The target is a DUF4304 domain-containing protein from Aeromicrobium wangtongii, or possibly one domain of it. Its site comprises a long loop, the preceding helix end and several neighbouring strands. The binder is an 85-residue minibinder. All structures and binding changes are computed, and none is confirmed by measurement.

Target: MASSAQDAYEVLVEDFLSPALRDRDFKGSSGIYELPSASHWKRLSLQKSLYNDRDEIAFAANLLVVRRDLWDEMRARESMQHSVPRPGTLYNDPVEFMRLAPADDSDHWWQVSPRTDAASLAKDFMDLLDRFGIPWLDAKSA

Starting binder: MKKVRIILTEEDGIQTVHVLDDNNKVLLGVEYDAEDKTIDVFGADPELAEELLAFLAEQAGKDLSPEELAERVKEFLEKNGIEPQ

Predicted structure:
């Protein structure tokens, strides 16, 4: 059992989510991941809530797709300093964004506490990613 | 008076204050890197973004909470006739 929600979150991410994402060909760690593509940025990030207090952390998962050449044009036009788009940042077209959620939920958050069953939460997360997230990434980069 | 909505996010040690117009277009984005305490500004209006960066210049090098950064951005918007909601 973790001694804090932050410890539990780190265990969930590093020991369960990162390995499961690697099995689906994602690269990255520590809540920042991408599917390699020569033509597109295809990225996933975990976003922690700003309202974590006591023994709970809430987080959401953000997905992003944009053509690399269009991203480079946008960077120049909007004076962006970072070479890589971050899914938790809001951008204008042509960047495509999706919050990972069940079909009838537009703003889905997972809750993590020291007592969280990390394997069960990770399974739920990966089921949603397999059903909705990865197909969306593939569709927007086709 | 132009009205905007402010959204705060944090990812990978970067706190971002987004200013959205009434069409959900990102007018301005302010990025604060908590590790090196740097501030960068981007947006669809580059002249306004440069003005905001200049306004925030004295905040570089300081510890800032997302709320403190957002308050400075709101102050700038109001001075420029833009009403945050």
């Amino acid at each position: 059992m973790a001694s804090s929600a932050q410890d539990a979150y780190e265990v969930l991410v590093e020991d369960f989510l990162s390995p499961a994402l690697r099995d689906r060909d994602f690269k990255g760690s520590s809540g920042i991941y991408e599917l390699p593509s020569a033509s597109h940025w295809k990225r996933l990030s975990l976003q922690k809530s700003l309202y974590n207090d006591r023994d709970e952390i809430a987080f959401a998962a953000n997905l992003l797709v944009v053509r690399r050449d269009l991203w480079d044009e946008m960077r120049a036009r909007e004076s962006m300093q970072h070479s890589v788009p971050r899914p938790g940042t809001l951008y204008n077209d042509p960047v495509e964004f999706m919050r990972l959620a069940p079909a009838d939920d537009s703003d889905h958050w997972w809750q993590v506490s020291p007592r969280t069953d990390a394997a069960s939460l990770a399974k739920d997360f990966m089921d949603l990613l397999d059903r909705f997230g990865i197909p969306w990434l593939d569709a927007k980069s086709a | 008076m132009k009205k905007v909505r402010i959204i705060l996010t944090e990812e990978d040690g970067i706190q971002t204050v987004h200013v959205l117009d009434d069409n959900n277009k990102v007018l301005l984005g302010v990025e604060y890197d908590a590790e090196d305490k740097t501030i960068d500004v981007f947006g669809a209006d580059p002249e306004l973004a440069e003005e905001l960066l200049a306004f925030l210049a004295e905040q570089a090098g300081k510890d800032l909470s997302p709320e403190e950064l957002a308050e400075r951005v709101k102050e700038f918007l109001e001075k420029n006739g833009i009403e945050p909601q």

Initially, binder strands 1 and 2 meet target R86 to L90, with binder E11 also reaching target I32 and S45. Strands 3 and 4 and the following loop face target E78 to H82.

## Variant 1: E31L

Following E31L, the complex is predicted to be more stable. On binder strand 3, glutamate hydrogen-bonds to target H82 and pairs with target R86, whereas leucine packs against target H82 and T89. Binder E11 takes over the salt bridge, so the gain may come from adding nonpolar contact while R86 keeps a partner. This becomes the working design.

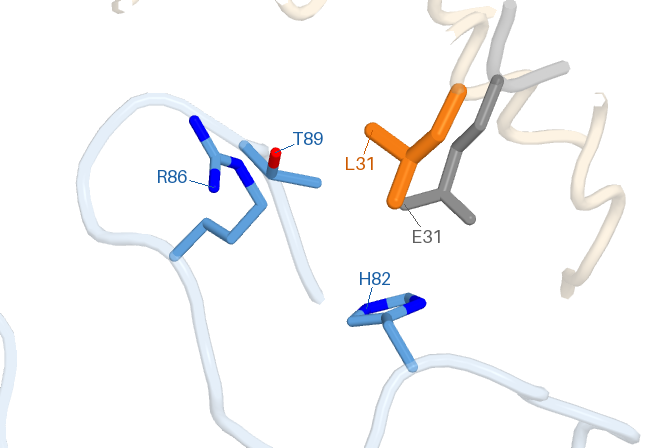
E31L near target H82, R86 and T89, with the old side chain gray, the new one orange and target residues blue. Each close-up shows one of several predicted models, with close polar atoms joined by dashes; the text goes by what most predictions agree on, which may be fewer bonds.

## Variant 2: V26M and G43N

With V26M and G43N, predicted affinity falls far below that of the working design. Binder loop residue V26 normally rests on target L90, Y91 and N92, while binder G43 makes a backbone hydrogen bond with target E78. The variant cannot be placed reliably. Either larger side chain might disturb the fit, and neither is kept.

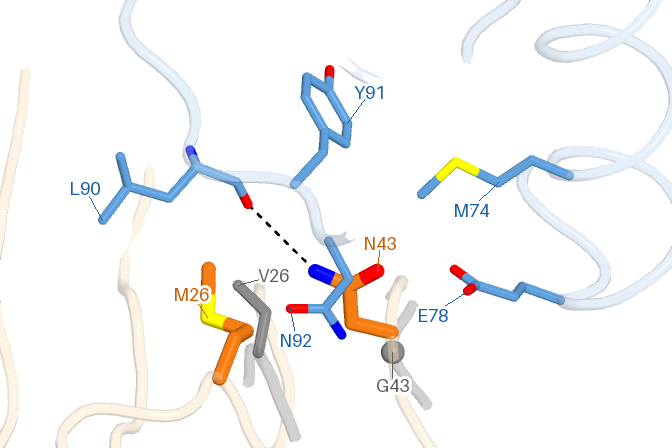
V26M and G43N with target E78, L90, Y91 and N92.

## Variant 3: D12R and D40E

Once D12R and D40E are in the sequence, affinity is expected to be about unchanged. Binder R12, in a loop, adds contacts with target S29 and S30. On strand 4, E40 preserves the hydrogen bonds to target Q81 and H82 and reaches target M80. Binder E11 loses its bonds to target R86, perhaps offsetting these additions. The pair is dropped.

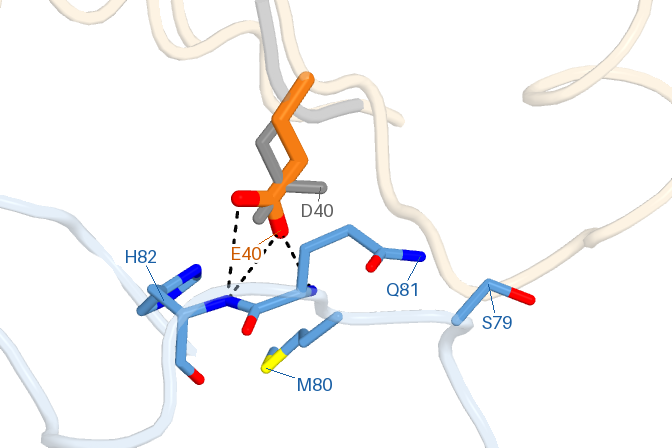
D40E beside target M80, Q81 and H82.

## Variant 4: L20F

Following L20F, the modelled complex is much less stable. Both side chains touch target L90 from binder strand 2, so the contacts do not explain the loss. A rigid aromatic ring may fit less well there, and leucine stays.

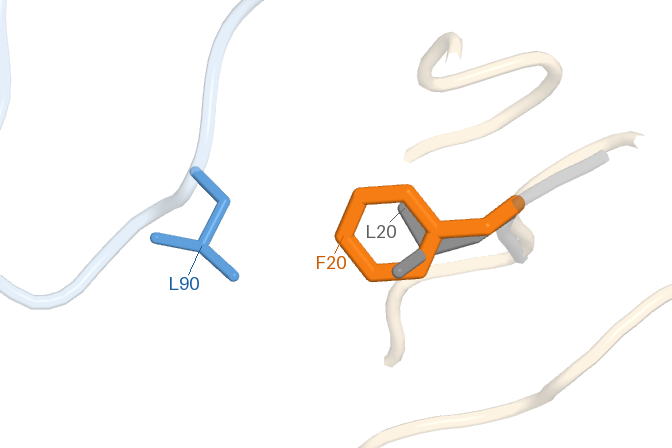
L20F beside target L90.

## Variant 5: H18S

Predicted affinity improves over the working design with H18S. On binder strand 2, histidine packs against target T89 and L90 and bonds to the L90 backbone, while serine only touches L90. Binder T16 now contacts and hydrogen-bonds to target T89, suggesting that the smaller residue lets its neighbour approach. H18S is adopted.

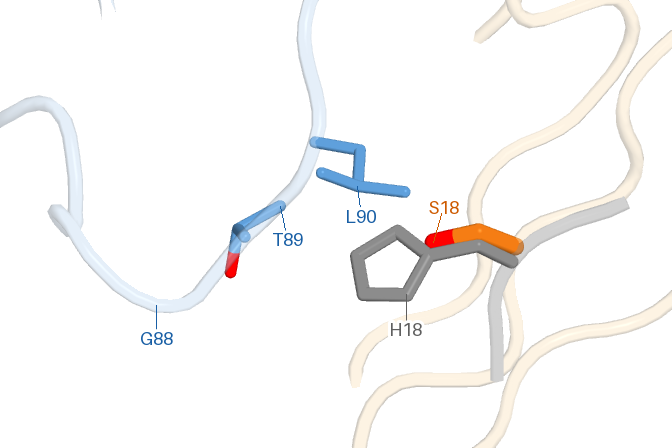
H18S with target G88, T89 and L90.

## Variant 6: D12E

With D12E in place, affinity is expected to stay about the same. The longer acid still touches target I32 and extends to target S30 and G31, but these peripheral contacts appear to add little. Aspartate is retained.

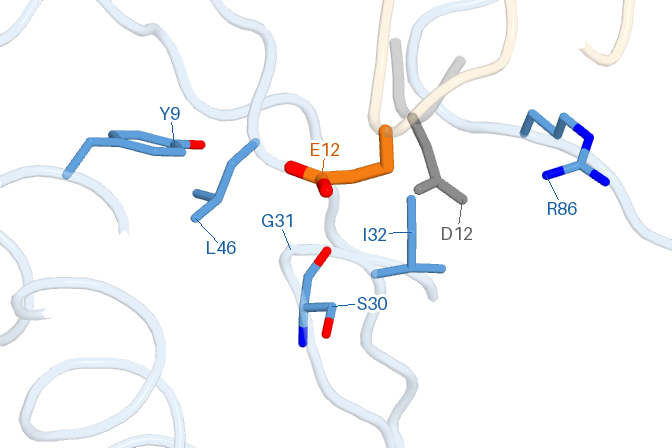
D12E with target S30, G31 and I32.

## Variant 7: D40N and P46Q

Following D40N and P46Q, the computed stability of the complex is similar. Neutral N40 loses the hydrogen bonds to target Q81 and H82. In binder helix 1, Q46 bonds to the backbone of target R77, which proline only grazes. The effects may cancel or both be small, and neither replacement is kept.

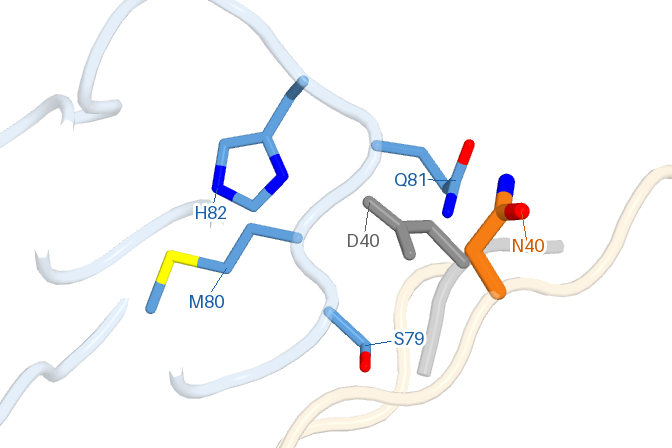
D40N beside target Q81 and H82.

## Variant 8: I14V and A44P

Predicted affinity rises with I14V and A44P. On binder strand 2, V14 packs against target R86 as isoleucine does, and loop residue 44 still only brushes target E78 and N92. A salt bridge appears between binder K25 and target D93, but it also appears in variant 7 without a net gain. Proline may stiffen the loop, or valine may fit better. Both enter the working design, their contributions unresolved.

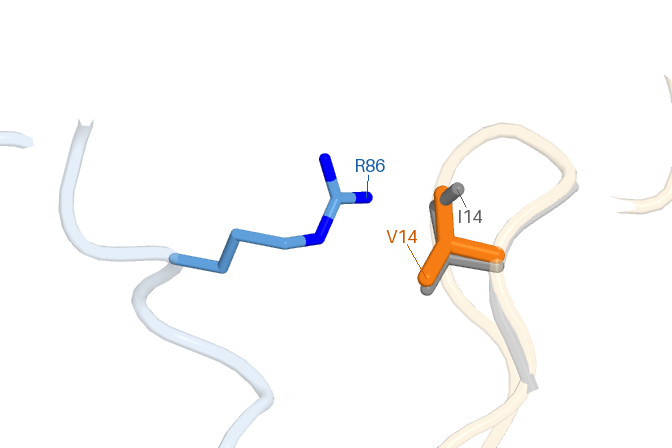
I14V beside target R86.

## Variant 9: P46V

Once P46V is introduced, modelled affinity is essentially unchanged. Valine packs against target E78, where proline only skims target R77 and S79. Extra contact at this edge seems to matter little, and proline remains.

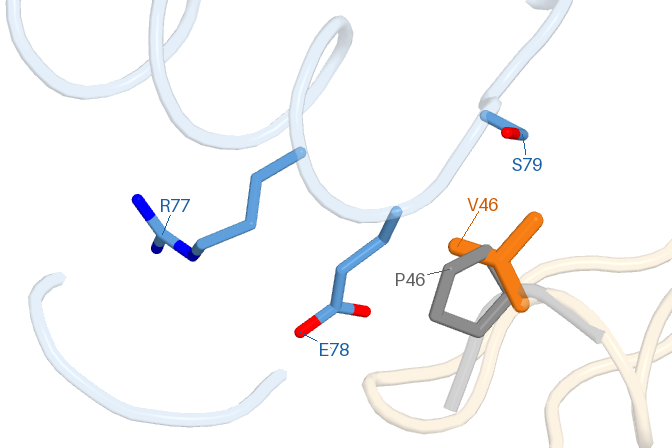
P46V with target R77, E78 and S79.

## Variant 10: D12N and G43S

Following D12N and G43S, the complex is predicted to be about equally stable. Binder N12 still touches target I32 and adds a hydrogen bond to the target S30 backbone. Binder S43 preserves the backbone bond to target E78, so a small side chain seems tolerable there. The working design is unchanged.

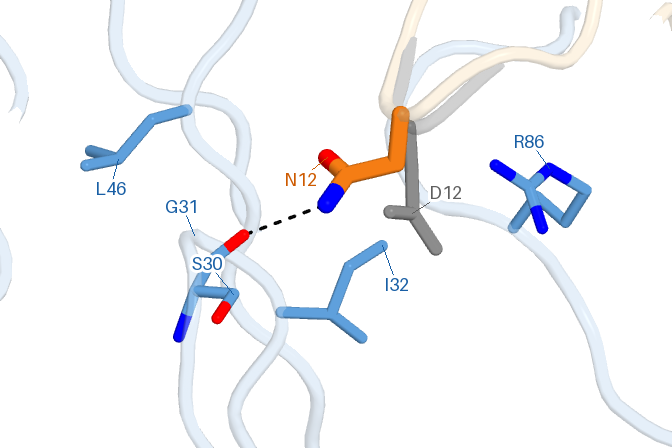
D12N with target S30, G31 and I32.

## Variant 11: V14A and L31W

Predicted affinity drops sharply with V14A and L31W. Alanine still touches target R86, and tryptophan contacts it as well as target H82, while binder E11 loses contact with target I32. The indole may crowd the arginine, or alanine may support it too little. Both are discarded.

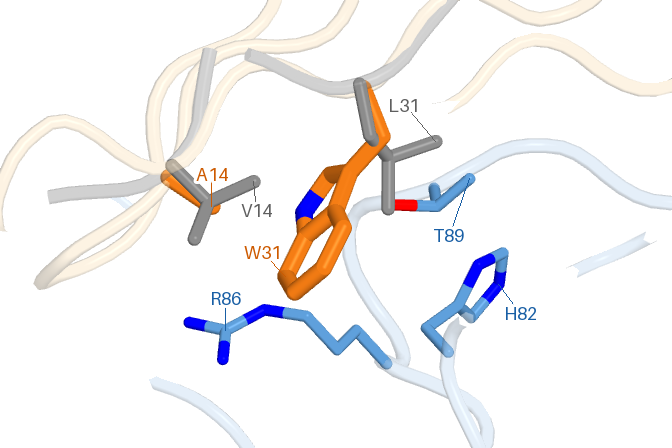
L31W and V14A with target H82, R86 and T89.

## Variant 12: T9Q and L31E

With T9Q and L31E, affinity is expected to be lower. On binder strand 1, Q9 hydrogen-bonds to target Q47 but gives up threonine's bond to the target G88 backbone. The restored E31 leaves target H82 and engages target R86 and T89, while binder E11 and T16 lose their respective bonds to those residues. Such competition would agree with variant 1, though T9Q may also contribute. Neither is kept.

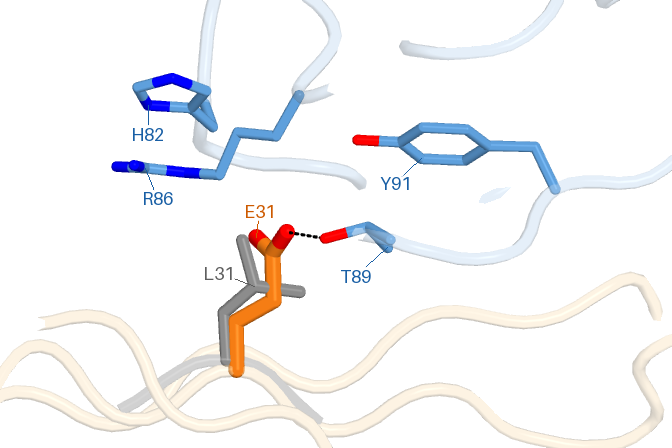
L31E with target H82, R86 and T89.

## Variant 13: A57E

Following A57E, the modelled complex is about as stable as before. Neither residue makes a lasting target contact from this position in binder helix 1, so the added charge has no evident partner. Alanine stays.

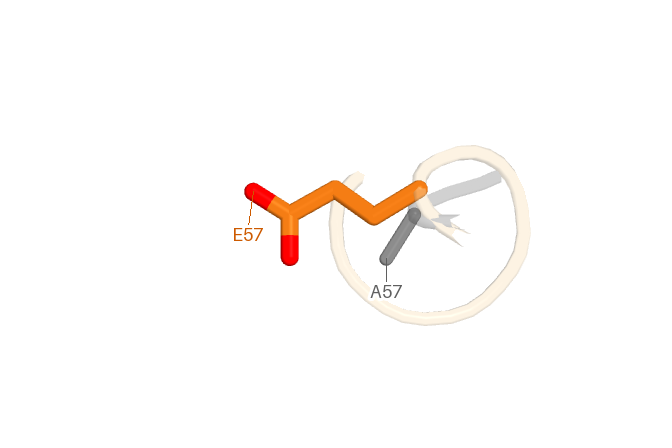
A57E, with no target residue near enough to draw.

## Variant 14: L20N and K25F

Predicted affinity declines with L20N and K25F. Polar N20 all but loses leucine's contact with target L90. In the adjoining binder loop, F25 trades the salt bridge with target D93 for packing against target N92. Either loss could be responsible, and the pair is dropped.

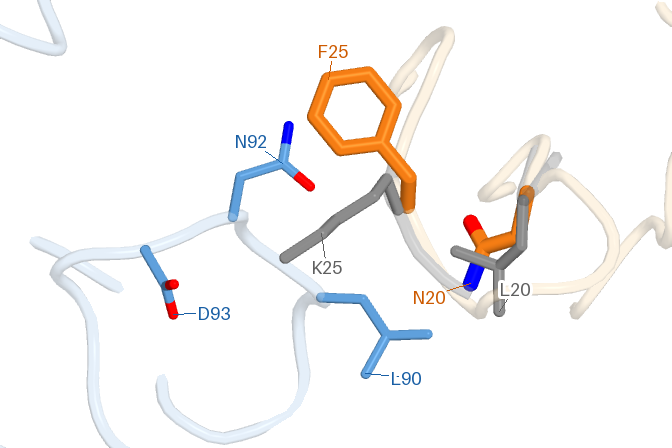
K25F and L20N with target L90, N92 and D93.

## Variant 15: T9E and G43Y

Once T9E and G43Y are in the sequence, affinity is expected to be far lower. No dependable binding arrangement emerges. A charge replaces the threonine bonded to the target G88 backbone, and a large ring replaces the glycine beside target E78. The parallel with variant 2 casts suspicion on bulk at binder position 43, without isolating it. Both are discarded.

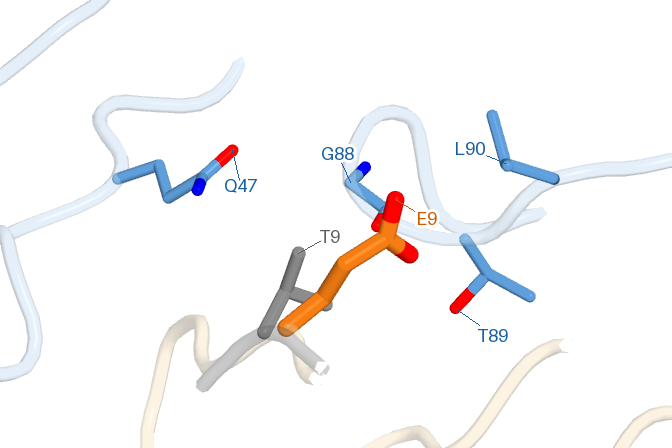
T9E, laid onto the earlier design's pose, with target Q47 and G88.

## Variant 16: K79Q

Following K79Q, the predicted stability of the complex is essentially the same. This position in binder helix 2 makes no persistent target contact with or without its charge. Lysine is retained.

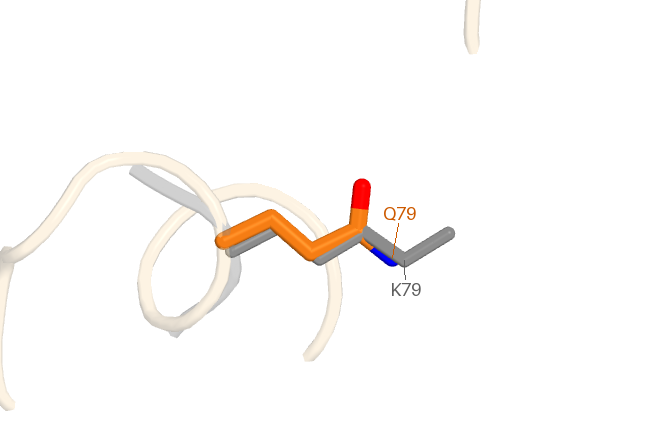
K79Q, with no target residue within drawing range.

## Variant 17: V14W and P46D

With V14W and P46D, predicted affinity is diminished. Tryptophan still packs against target R86, but binder E11 loses its backbone bond to that residue and its packing on target S45, and binder D12 leaves target I32. Binder D46 makes no lasting contact. The large ring may displace the nearby turn, although an effect of the aspartate cannot be excluded. Neither is adopted.

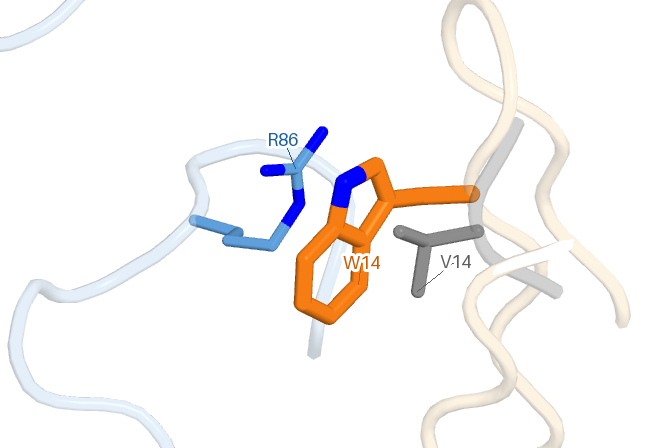
V14W beside target R86.

## Variant 18: T16I and S18H

With T16I and S18H in place, modelled affinity is lower. Histidine regains its earlier contacts with target T89 and L90, while isoleucine touches T89 but has no hydroxyl to bond with it. Binder T9 also loses its bond to target G88. The result is consistent with variant 5, and the threonine and serine remain.

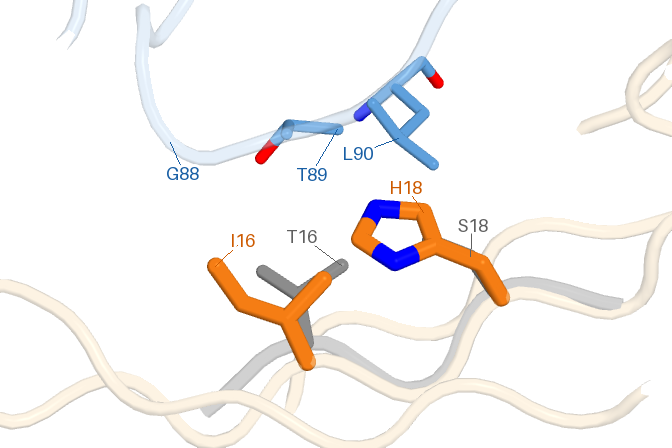
S18H and T16I with target G88, T89 and L90.

## Variant 19: E11H

Following E11H, the complex is predicted to be much less stable. On binder strand 1, histidine keeps hydrogen bonds to target S45 and R86 and touches target Q47. It loses the R86 salt bridge, the bond to the target G88 backbone and packing on target I32 and S45. Variant 3 tolerates losing the salt bridge, so glutamate's value probably lies in these contacts together. E11 stays.

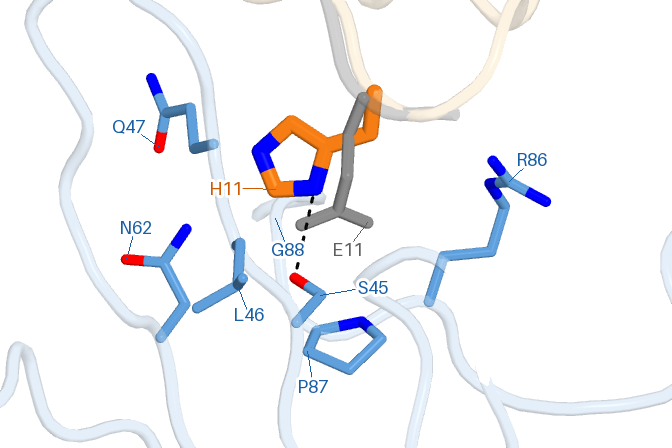
E11H with target S45, Q47, R86 and G88.

## Final design and target preferences

The best design is variant 8, which carries I14V, H18S, E31L and A44P. It has a confidently modelled interface and is predicted to bind far better than the starting binder.

Final binder: MKKVRIILTEEDGVQTVSVLDDNNKVLLGVLYDAEDKTIDVFGPDPELAEELLAFLAEQAGKDLSPEELAERVKEFLEKNGIEPQ

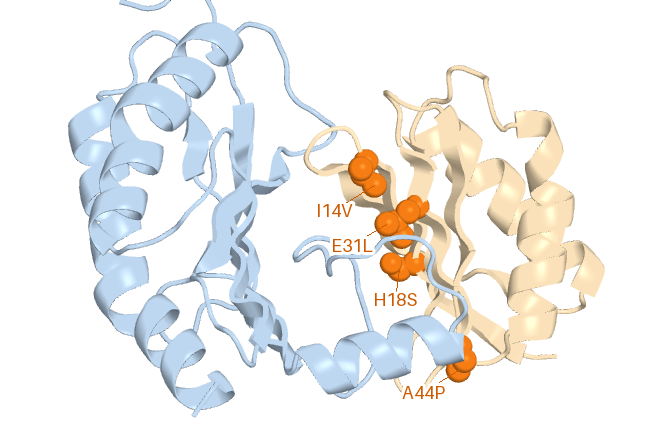
The final complex, with the target pale blue, the binder pale orange and side chains that differ from the start as orange spheres.

The predictions favor a binder that closely follows the target loop from R86 to D93. They favor glutamate at binder position 11, linking target S45, R86 and G88, and small hydroxyl-bearing residues at binder positions 9, 16 and 18 along target G88 to L90. Moderate aliphatic side chains suit binder positions 14 beside target R86, 20 and 26 on target L90, and 31 on target H82. Binder F42, never varied, packs against target M80, Y91 and their neighbours. Glycine or serine at binder position 43 preserves the backbone bond to target E78, and the best design has proline next to it.

The clearest replacements to avoid are histidine at binder position 11, phenylalanine at 20 and glutamate at 31. Tryptophan at 14 or 31 and larger residues at 43 are also suspect, though tested only in pairs. The replacements tried at binder positions 12, 40, 46, 57 and 79 bring no predicted gain.